Substitutions in a nanobody against a Vibrionaceae GIY-YIG domain-containing protein

The nanobody covers a surface formed by helices near the target's N terminus, a strand from later in the chain and the neighbouring loops. The target is a GIY-YIG domain-containing protein from Vibrionaceae. All structures and binding effects described here come from computation rather than experiment.

Target sequence: MNKSELLSQFKAALLDRKNRVNFDDRLNHAPNEAGIYGVFSEDRLVYVGESGCVRKRMRDIGSTYNHTLRRTIGTEMFESLPDYQPASSKKKFPEKMENLLNEHFSNLEVSFVSIDFGRTETEEYLVENLEPRYNKKKRENSHNKLFKRDSQRVAFSLCVGFSV

Starting nanobody sequence: EVQLLESGGGEVQPGGSLRLSCAASGFPIQPYPMSWYRQAPGKQREWVSVIDLIDTANYAESVKGRFTISRDNAKNTLYLQMSSLRAEDTAVYYCAKLKYVSFEPVVGYWGQGTLVTVKP

Folding the sequences together gives this model.
């Protein structure tokens, strides 16, 4: 099987309804391995991510401090409200907004595909191919090209039982 | 913790049938590529069958038409249905969970094995 065919299979597996779990069950199903994950809202893929340890990333995604997707969704939901305060890695949204975010996330679904090396390239393929709502579209020819690969360097240290 | 536990091996006459099971724990069996291997006495472990992440099955030439790989996601269990068994099918059969490294499938985890003996 060539690389292009395998990328198509990763896409198909990520999108398959049989592979989705409710967000609240994510830690019971997330692999303790490197890979990619998809986040779904109302049956549409809204985000693709990669991680050296998918289970740890699924723990982080539930925290406004620890995951950009949660902050991005919260900003979109709340920025027009009069009591809005922006969040960051050091500051949560106001507590009632955090509760609304928790309810929103409970309606999401996730899916996973285990991929060791090559997961960043797979993520880039899926983002370019599917244009999920919360992923930023990227260009290859920027002067920051070397920093595109940094996420894979961390993979060796993040998961219990990580091989190679 | 990933664990794979095979069962269903035993003694059978030539031409007979067996179904092997591999109970998986620590991960959902779908959509991970899963495989069966076997090792006859004095021989190297050899690939028998694979079910890939989109449920496509492939077989070693020596078992095509006689063996069927499948999985039951509700029971988190992989199966190998073996029919028309021959003496040369005598081996320890291993379940394997595959993973992808640089776009190549490799075995990530092995089961403990279950012995199949085809007695003349």
């Amino acid at each position: 099987m060539n690389k292009s065919e395998l990328l198509s299979q990763f896409k198909a597996a990520l999108l398959d309804r049989k592979n989705r779990v409710n967000f609240d069950d994510r830690l019971n199903h997330a692999p303790n391995e490197a890979g990619i994950y998809g986040v779904f809202s109302e049956d549409r893929l809204v985000y693709v991510g990669e991680s050296g340890c998918v289970r740890k990333r699924m723990r982080d995604i539930g925290s406004t401090y620890n995951h950009t997707l949660r902050r991005t969704i919260g900003t979109e939901m709340f920025e027009s409200l009069p009591d809005y305060q922006p969040a960051s890695s050091k500051k949560k949204f106001p507590e009632k907004m955090e509760n609304l975010l928790n309810e929103h996330f409970s309606n999401l679904e996730v899916s996973f595909v285990s991929i060791d090396f090559g997961r960043t390239e797979t993520e880039e393929y899926l983002v370019e191919n599917l244009e999920p709502r919360y992923n930023k579209k990227k260009r290859e020819n920027s002067h920051n090209k070397l920093f595109k690969r940094d996420s894979q360097r961390v993979a060796f240290s993040l998961c219990v039982g990580f091989s190679v | 913790e990933v664990q794979l536990l095979e069962s269903g091996g035993g003694e059978v006459q030539p031409g007979g049938s067996l179904r092997l099971s591999c109970a998986a724990s620590g991960f959902p069996i779908q959509p991970y590529p899963m495989s069966w291997y076997r090792q006859a006495p004095g021989k190297q472990r050899e690939w028998v069958s694979v079910i890939d992440l989109i449920d496509t099955a492939n077989y070693a030439e020596s078992v095509k038409g006689r063996f069927t790989i499948s999985r039951d996601n509700a029971k988190n269990t992989l199966y190998l249905q073996m029919s028309s068994l021959r003496a040369e099918d005598t081996a320890v059969y291993y379940c394997a969970k595959l993973k992808y490294v640089s776009f190549e499938p490799v075995v990530g985890y092995w089961g403990q094995g279950t012995l199949v003996t085809v007695k003349p």

Residues are numbered sequentially along each chain, without an antibody scheme. Each candidate is made from, and compared with, the best design so far, called the parent.

Lys97Asn and Phe103Met, both in CDR3, are together predicted to impair binding. In the parent, Lys97 forms a salt bridge with target Glu33, and Phe103 lies against target Lys3, Leu6, Leu7, Phe10, Gly118 and Glu121. The candidate cannot be placed reliably, so losing the charge, the ring or both is only a plausible cause.

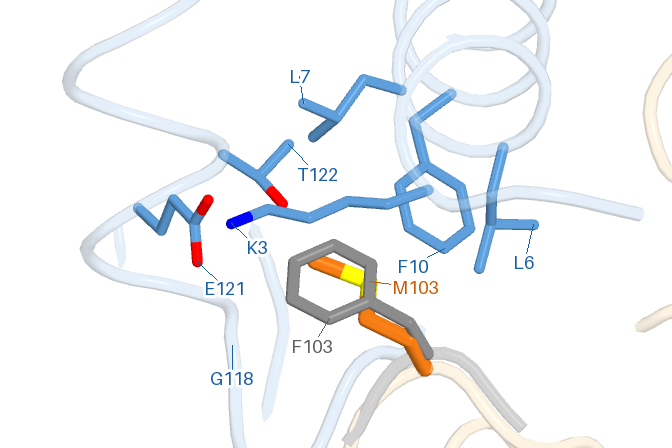
Phe103Met near target Leu6, Leu7 and Phe10, with the old side chain in gray, the new one in orange and target residues in blue. Each close-up shows one of several predicted models, with close polar atoms joined by dashes; only those that persist from model to model count as bonds in the text.

The candidate carrying Leu53Pro and Phe103Glu ranks lower. The parent's Leu53, in CDR2, rests on target Gln9, Phe10 and Ala13. No dependable bound structure emerges, but proline may distort the loop, and glutamate would bring a charge to a largely nonpolar patch beside target Glu121.

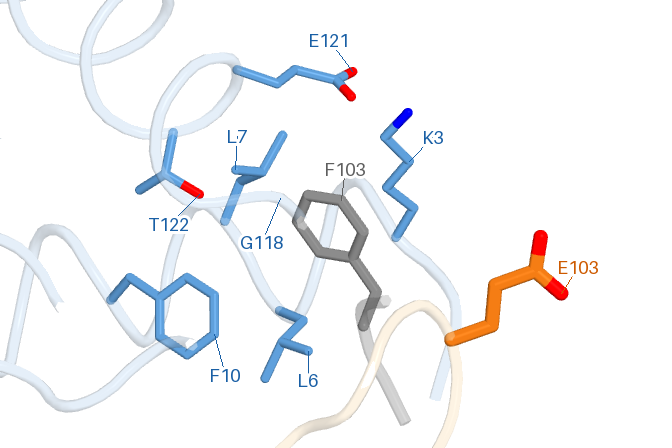
Phe103Glu, overlaid on the parent's pose, near target Leu6, Phe10 and Glu121.

With Val101Ser in CDR3, predicted affinity increases greatly. Valine sits against target Asp116 and Phe117, whereas serine only grazes them. Elsewhere, binder Lys99 gains contact with target Ser114 and Asp116, and binder Leu53 with target Val113, while binder Tyr32 leaves Ser114. Replacing a branched, nonpolar side chain beside an aspartate may let the loop settle more favorably. This candidate becomes the parent.

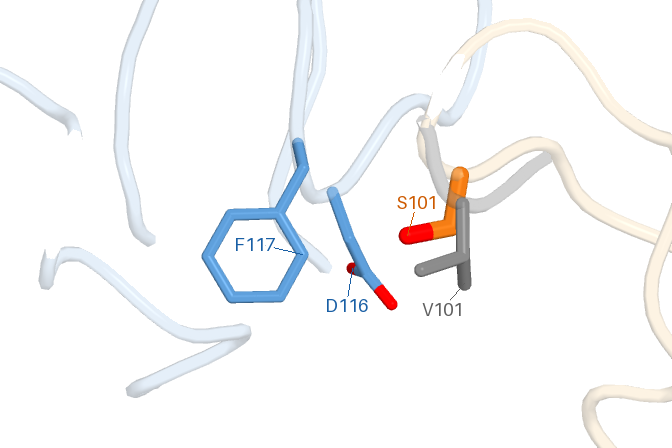
Val101Ser beside target Asp116 and Phe117.

Combining Ser102Ile with Phe103Thr is expected to reduce affinity sharply. The parent's Ser102 forms a main-chain hydrogen bond with target Phe117. The candidate's placement is uncertain, although adjacent beta-branched residues could disturb this pairing, and threonine could cover little of the surface occupied by phenylalanine.

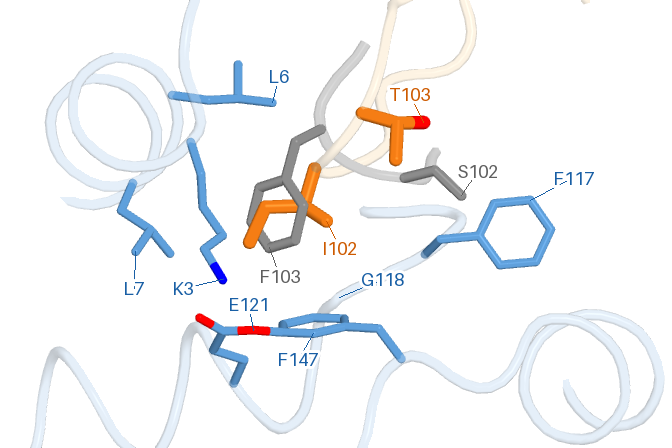
Ser102Ile and Phe103Thr with target Leu6, Leu7, Phe117 and Glu121.

Gln30Tyr, in CDR1, ranks much lower. Glutamine hydrogen-bonds to target Asn19; tyrosine bonds to target Asp16 instead and lies across Asp16, Lys18 and Asn19. Its neighbours also shift, with binder Tyr32 moving from target Pro31 to Ser114, and binder Leu53 and Lys99 losing target Val113 and Ser114, respectively. The larger ring appears to gain local contacts at the expense of the wider fit.

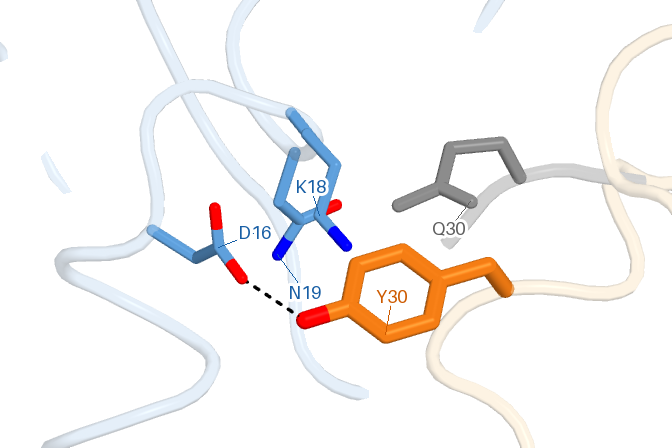
Gln30Tyr beside target Asp16, Lys18 and Asn19.

Predicted affinity is much lower with Lys97Thr and Ser101Ile. Threonine gives up the salt bridge to target Glu33 and finds no stable partner, while isoleucine leans on target Phe117 and the CDR1 contacts rearrange. Either the missing charge or the return of a valine-like side chain at position 101 could be responsible.

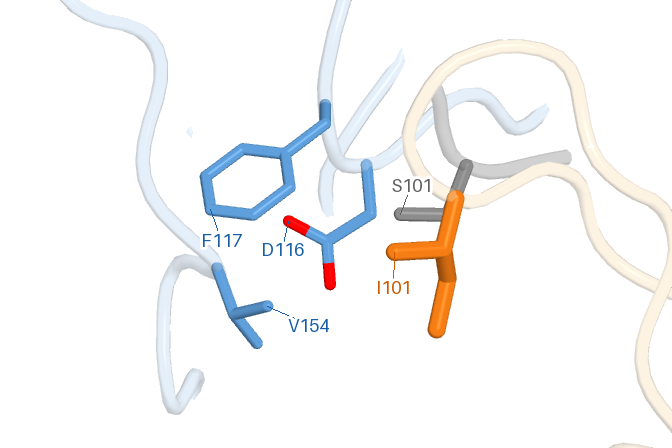
Ser101Ile with target Asp116, Phe117 and Val154.

The CDR1 substitution Tyr32Leu is predicted to impair binding severely. Tyrosine rests against target Pro31 and hydrogen-bonds to the backbone of target His29. Leucine does neither, only brushing target Glu33 and Ser114, and binder Leu53 and Lys99 lose their packing along the target strand. A flat ring seems to suit the proline surface better than a branched aliphatic group.

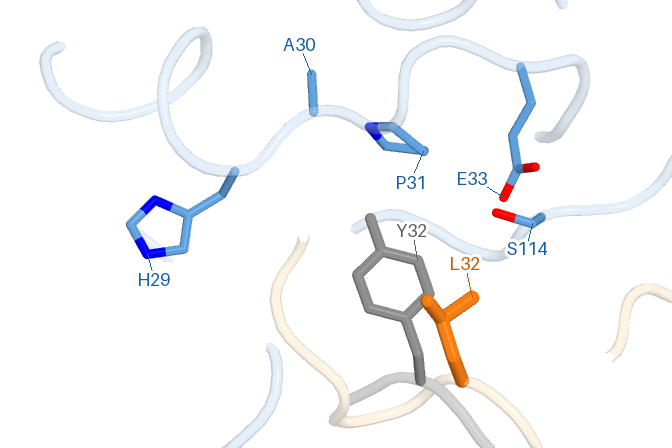
Tyr32Leu near target His29, Pro31, Glu33 and Ser114.

When Pro31Ser is paired with Lys99His, predicted affinity decreases. Binder Pro31 touches target Asn19, but serine makes no lasting contact. Lys99 lies along target Ser114 and forms a salt bridge with target Asp116, whereas histidine meets target Phe162 instead. Being shorter and mostly neutral, histidine is probably a poor substitute near this aspartate, though the two substitutions are not separated. New CDR2 hydrogen bonds to target Gln9 apparently do not compensate.

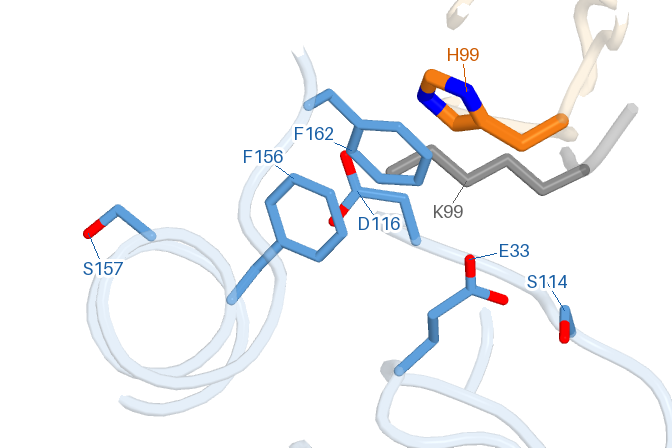
Lys99His with target Ser114, Asp116 and Phe162.

Tyr32His together with Gly108Ser is expected to enhance affinity. Histidine loses the hydrogen bond to target His29 but, unlike leucine, keeps a ring against target Pro31. In CDR3, serine adds a hydrogen bond to target Glu33 where glycine had no steady contact. Binder Gln30 also gains a bond to the backbone of target Lys18, while binder Leu53 leaves target Gln9. Either substitution may supply the benefit, and both pass into the new parent.

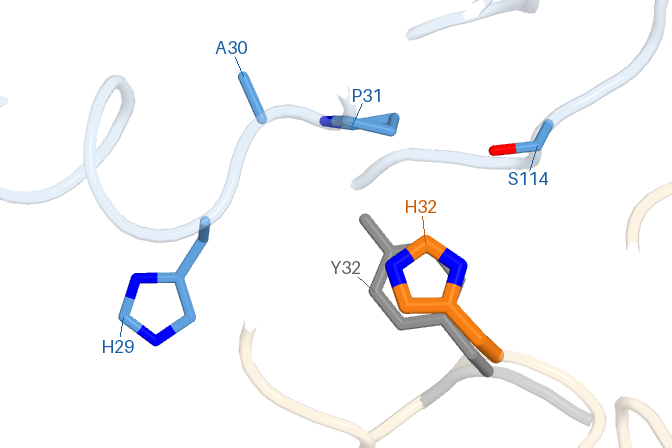
Tyr32His near target His29, Ala30, Pro31 and Ser114.

Predicted affinity decreases steeply with Tyr100Met in CDR3. The tyrosine ring covers target Leu6 and Phe10, while its backbone pairs with those of target Ser114 and Asp116. The candidate has no reliably modelled position. Methionine could in principle form the same backbone bonds, which suggests that the ring helps hold this segment in place.

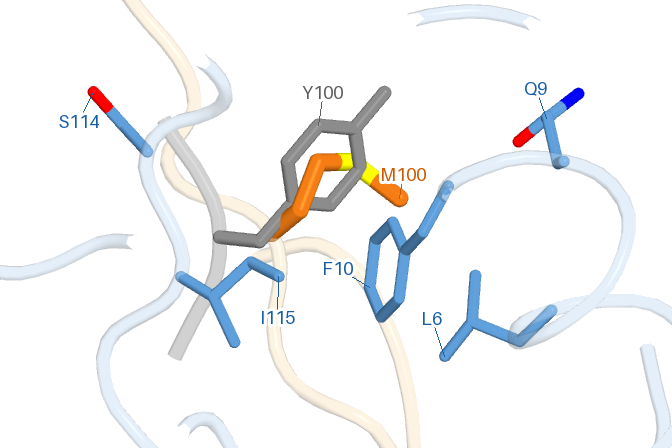
Tyr100Met among target Leu6, Gln9, Phe10 and Ser114.

A candidate with Ser101Ile and Ser108Arg ranks far lower. Isoleucine again contacts target Phe117. Arginine, despite its complementary charge, loses serine's hydrogen bond to target Glu33 and forms no persistent contact. Both candidates with Ile101 thus fare poorly, but each also loses a link to Glu33, so isoleucine cannot be blamed alone.

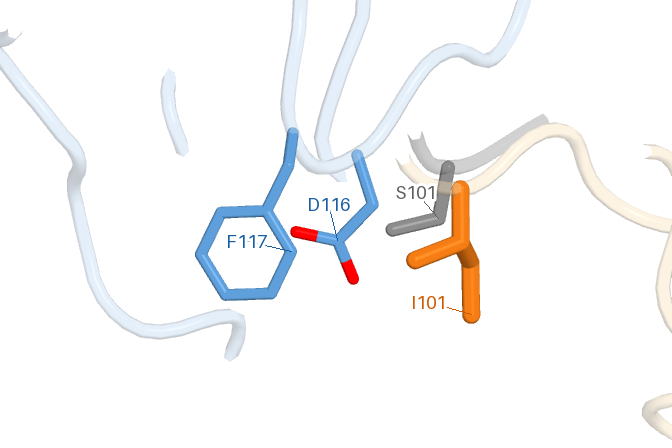
Ser101Ile beside target Asp116 and Phe117.

Leu53Val with Lys99Val is expected to reduce affinity. At position 53, the shorter side chain keeps target Ala13 but exchanges Phe10 and Val113 for Gln9. Val99 still touches target Ser114 but cannot form the salt bridge to Asp116. Hydrogen bonds from binder Tyr100 to target Ser114 and from binder Ser108 to target Glu33 also disappear. The result fits a role for the lysine's charge without isolating it.

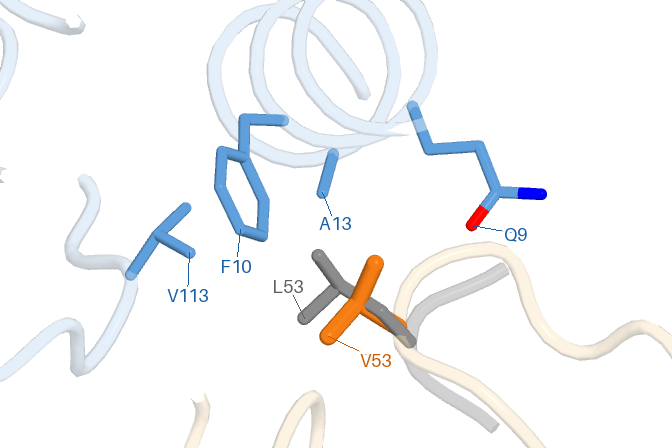
Leu53Val with target Gln9, Phe10, Ala13 and Val113.

Ser101Asn leaves predicted affinity essentially unchanged, and the parent is retained. Asparagine contacts target Asp116 and Phe117 more fully and hydrogen-bonds to the Phe117 backbone, while binder Gln30 loses its bond to target Lys18. Since a larger polar residue is tolerated, valine's disadvantage probably reflects branching or nonpolar character more than size.

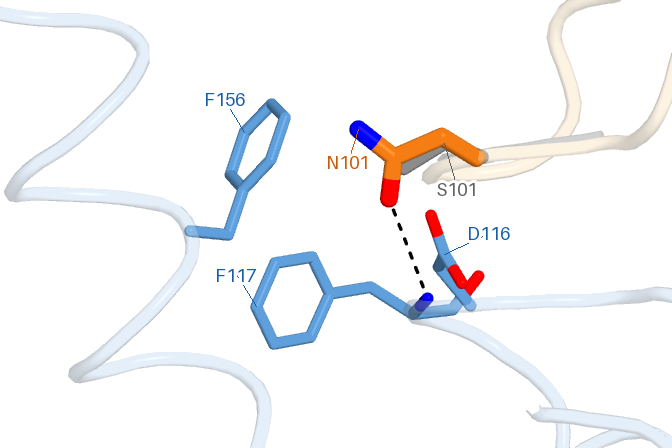
Ser101Asn near target Asp116, Phe117 and Phe156.

For Pro31His plus Ser102Leu, predicted affinity is lower. Where proline touches only target Asn19, histidine hydrogen-bonds to Asn19 and His29 and reaches Phe112. Leucine retains the backbone bond to target Phe117 and adds packing against it. However, binder Gln30 loses its bond to Asn19, and CDR2 shifts along the target helix. With both gains and losses, the contacts do not clearly explain the outcome.

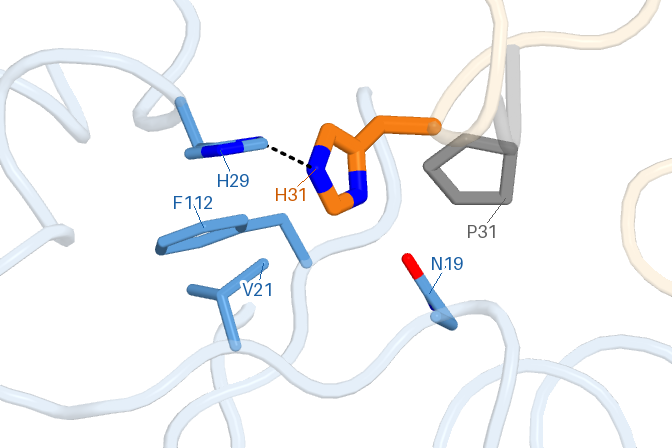
Binder Pro31His among target Asn19, Val21, His29 and Phe112.

Leu53Trp and Phe103Trp are jointly predicted to impair binding strongly. Trp53 touches target Gln9 and Ala13 but not Phe10 or Val113, while Trp103 meets the same target residues as phenylalanine. Binder Ile54 loses target Gln9, and binder Gln30 loses its bond to target Lys18. Excess bulk at one or both positions is a possible cause.

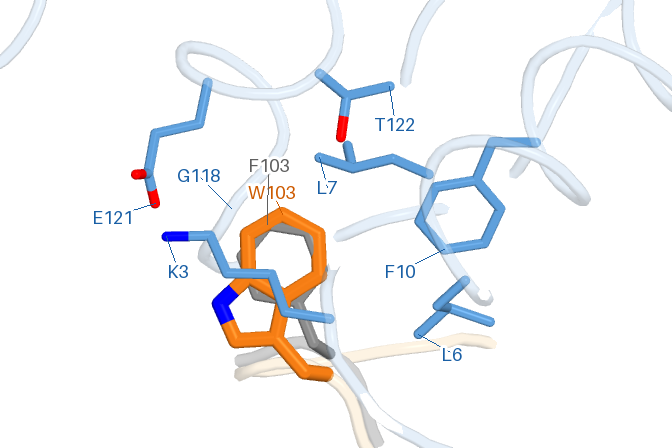
Phe103Trp with target Lys3, Leu6, Leu7, Phe10 and Glu121.

The combination of Leu53Ile and Tyr109Ile ranks higher and becomes the parent. Ile53 keeps target Ala13 and trades Phe10 and Val113 for Gln9. In CDR3, Tyr109 only skims target Asn32 and Glu33, and isoleucine has no consistent contact. Valine and tryptophan at position 53 touch the same residues as isoleucine in lower-ranking candidates, so these contacts do not account for the gain, and neither substitution can be credited separately.

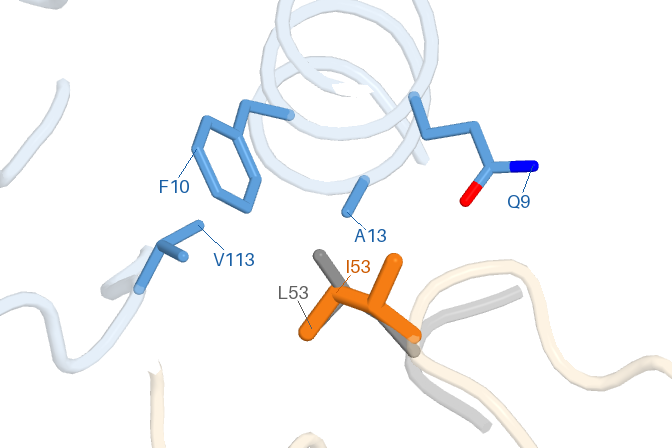
Leu53Ile beside target Gln9, Phe10, Ala13 and Val113.

This candidate is the best overall, carrying Tyr32His, Leu53Ile, Val101Ser, Gly108Ser and Tyr109Ile. Its predicted affinity is much higher than that of the starting design, and its interface is modelled with confidence.

Final nanobody sequence: EVQLLESGGGEVQPGGSLRLSCAASGFPIQPHPMSWYRQAPGKQREWVSVIDIIDTANYAESVKGRFTISRDNAKNTLYLQMSSLRAEDTAVYYCAKLKYSSFEPVVSIWGQGTLVTVKP

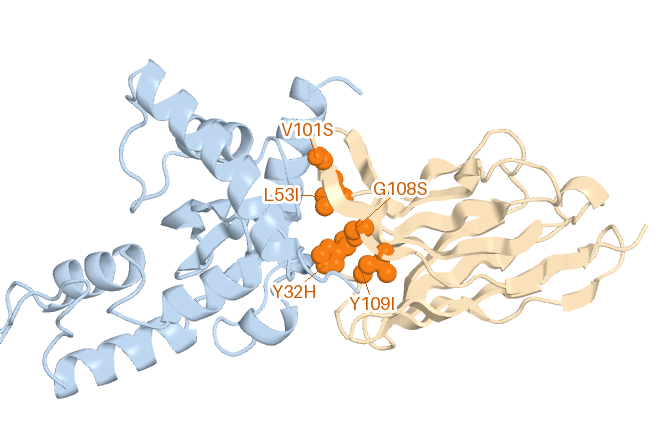
The final complex, with the target in pale blue, the binder in pale orange and side chains that differ from the start as orange spheres.

The predictions favor a binder whose CDR3 lays the aromatic rings of Tyr100 and Phe103 over target Leu6 and Phe10, while the backbone at positions 100 and 102 pairs with target Ser114, Asp116 and Phe117. Between them, position 101 is best polar, with serine and asparagine about equal. Around this core, the better designs keep Lys97 and Lys99 opposite target Glu33 and Asp116, and add a hydrogen bond from Ser108 to Glu33. In CDR1 they have Gln30 and Pro31 at target Asn19 and a ring at position 32 against target Pro31. In CDR2 they place a medium-sized aliphatic residue at position 53 against target Ala13, and retain an untested salt bridge from Asp55 to target Lys18.

Single substitutions argue against tyrosine at binder position 30, leucine at 32, methionine at 100 and valine at 101. Paired substitutions argue, less directly, against removing either lysine or replacing Phe103. Overall, the predictions favor preserving the aromatic core and its polar surroundings over adding bulk for the sake of extra contacts.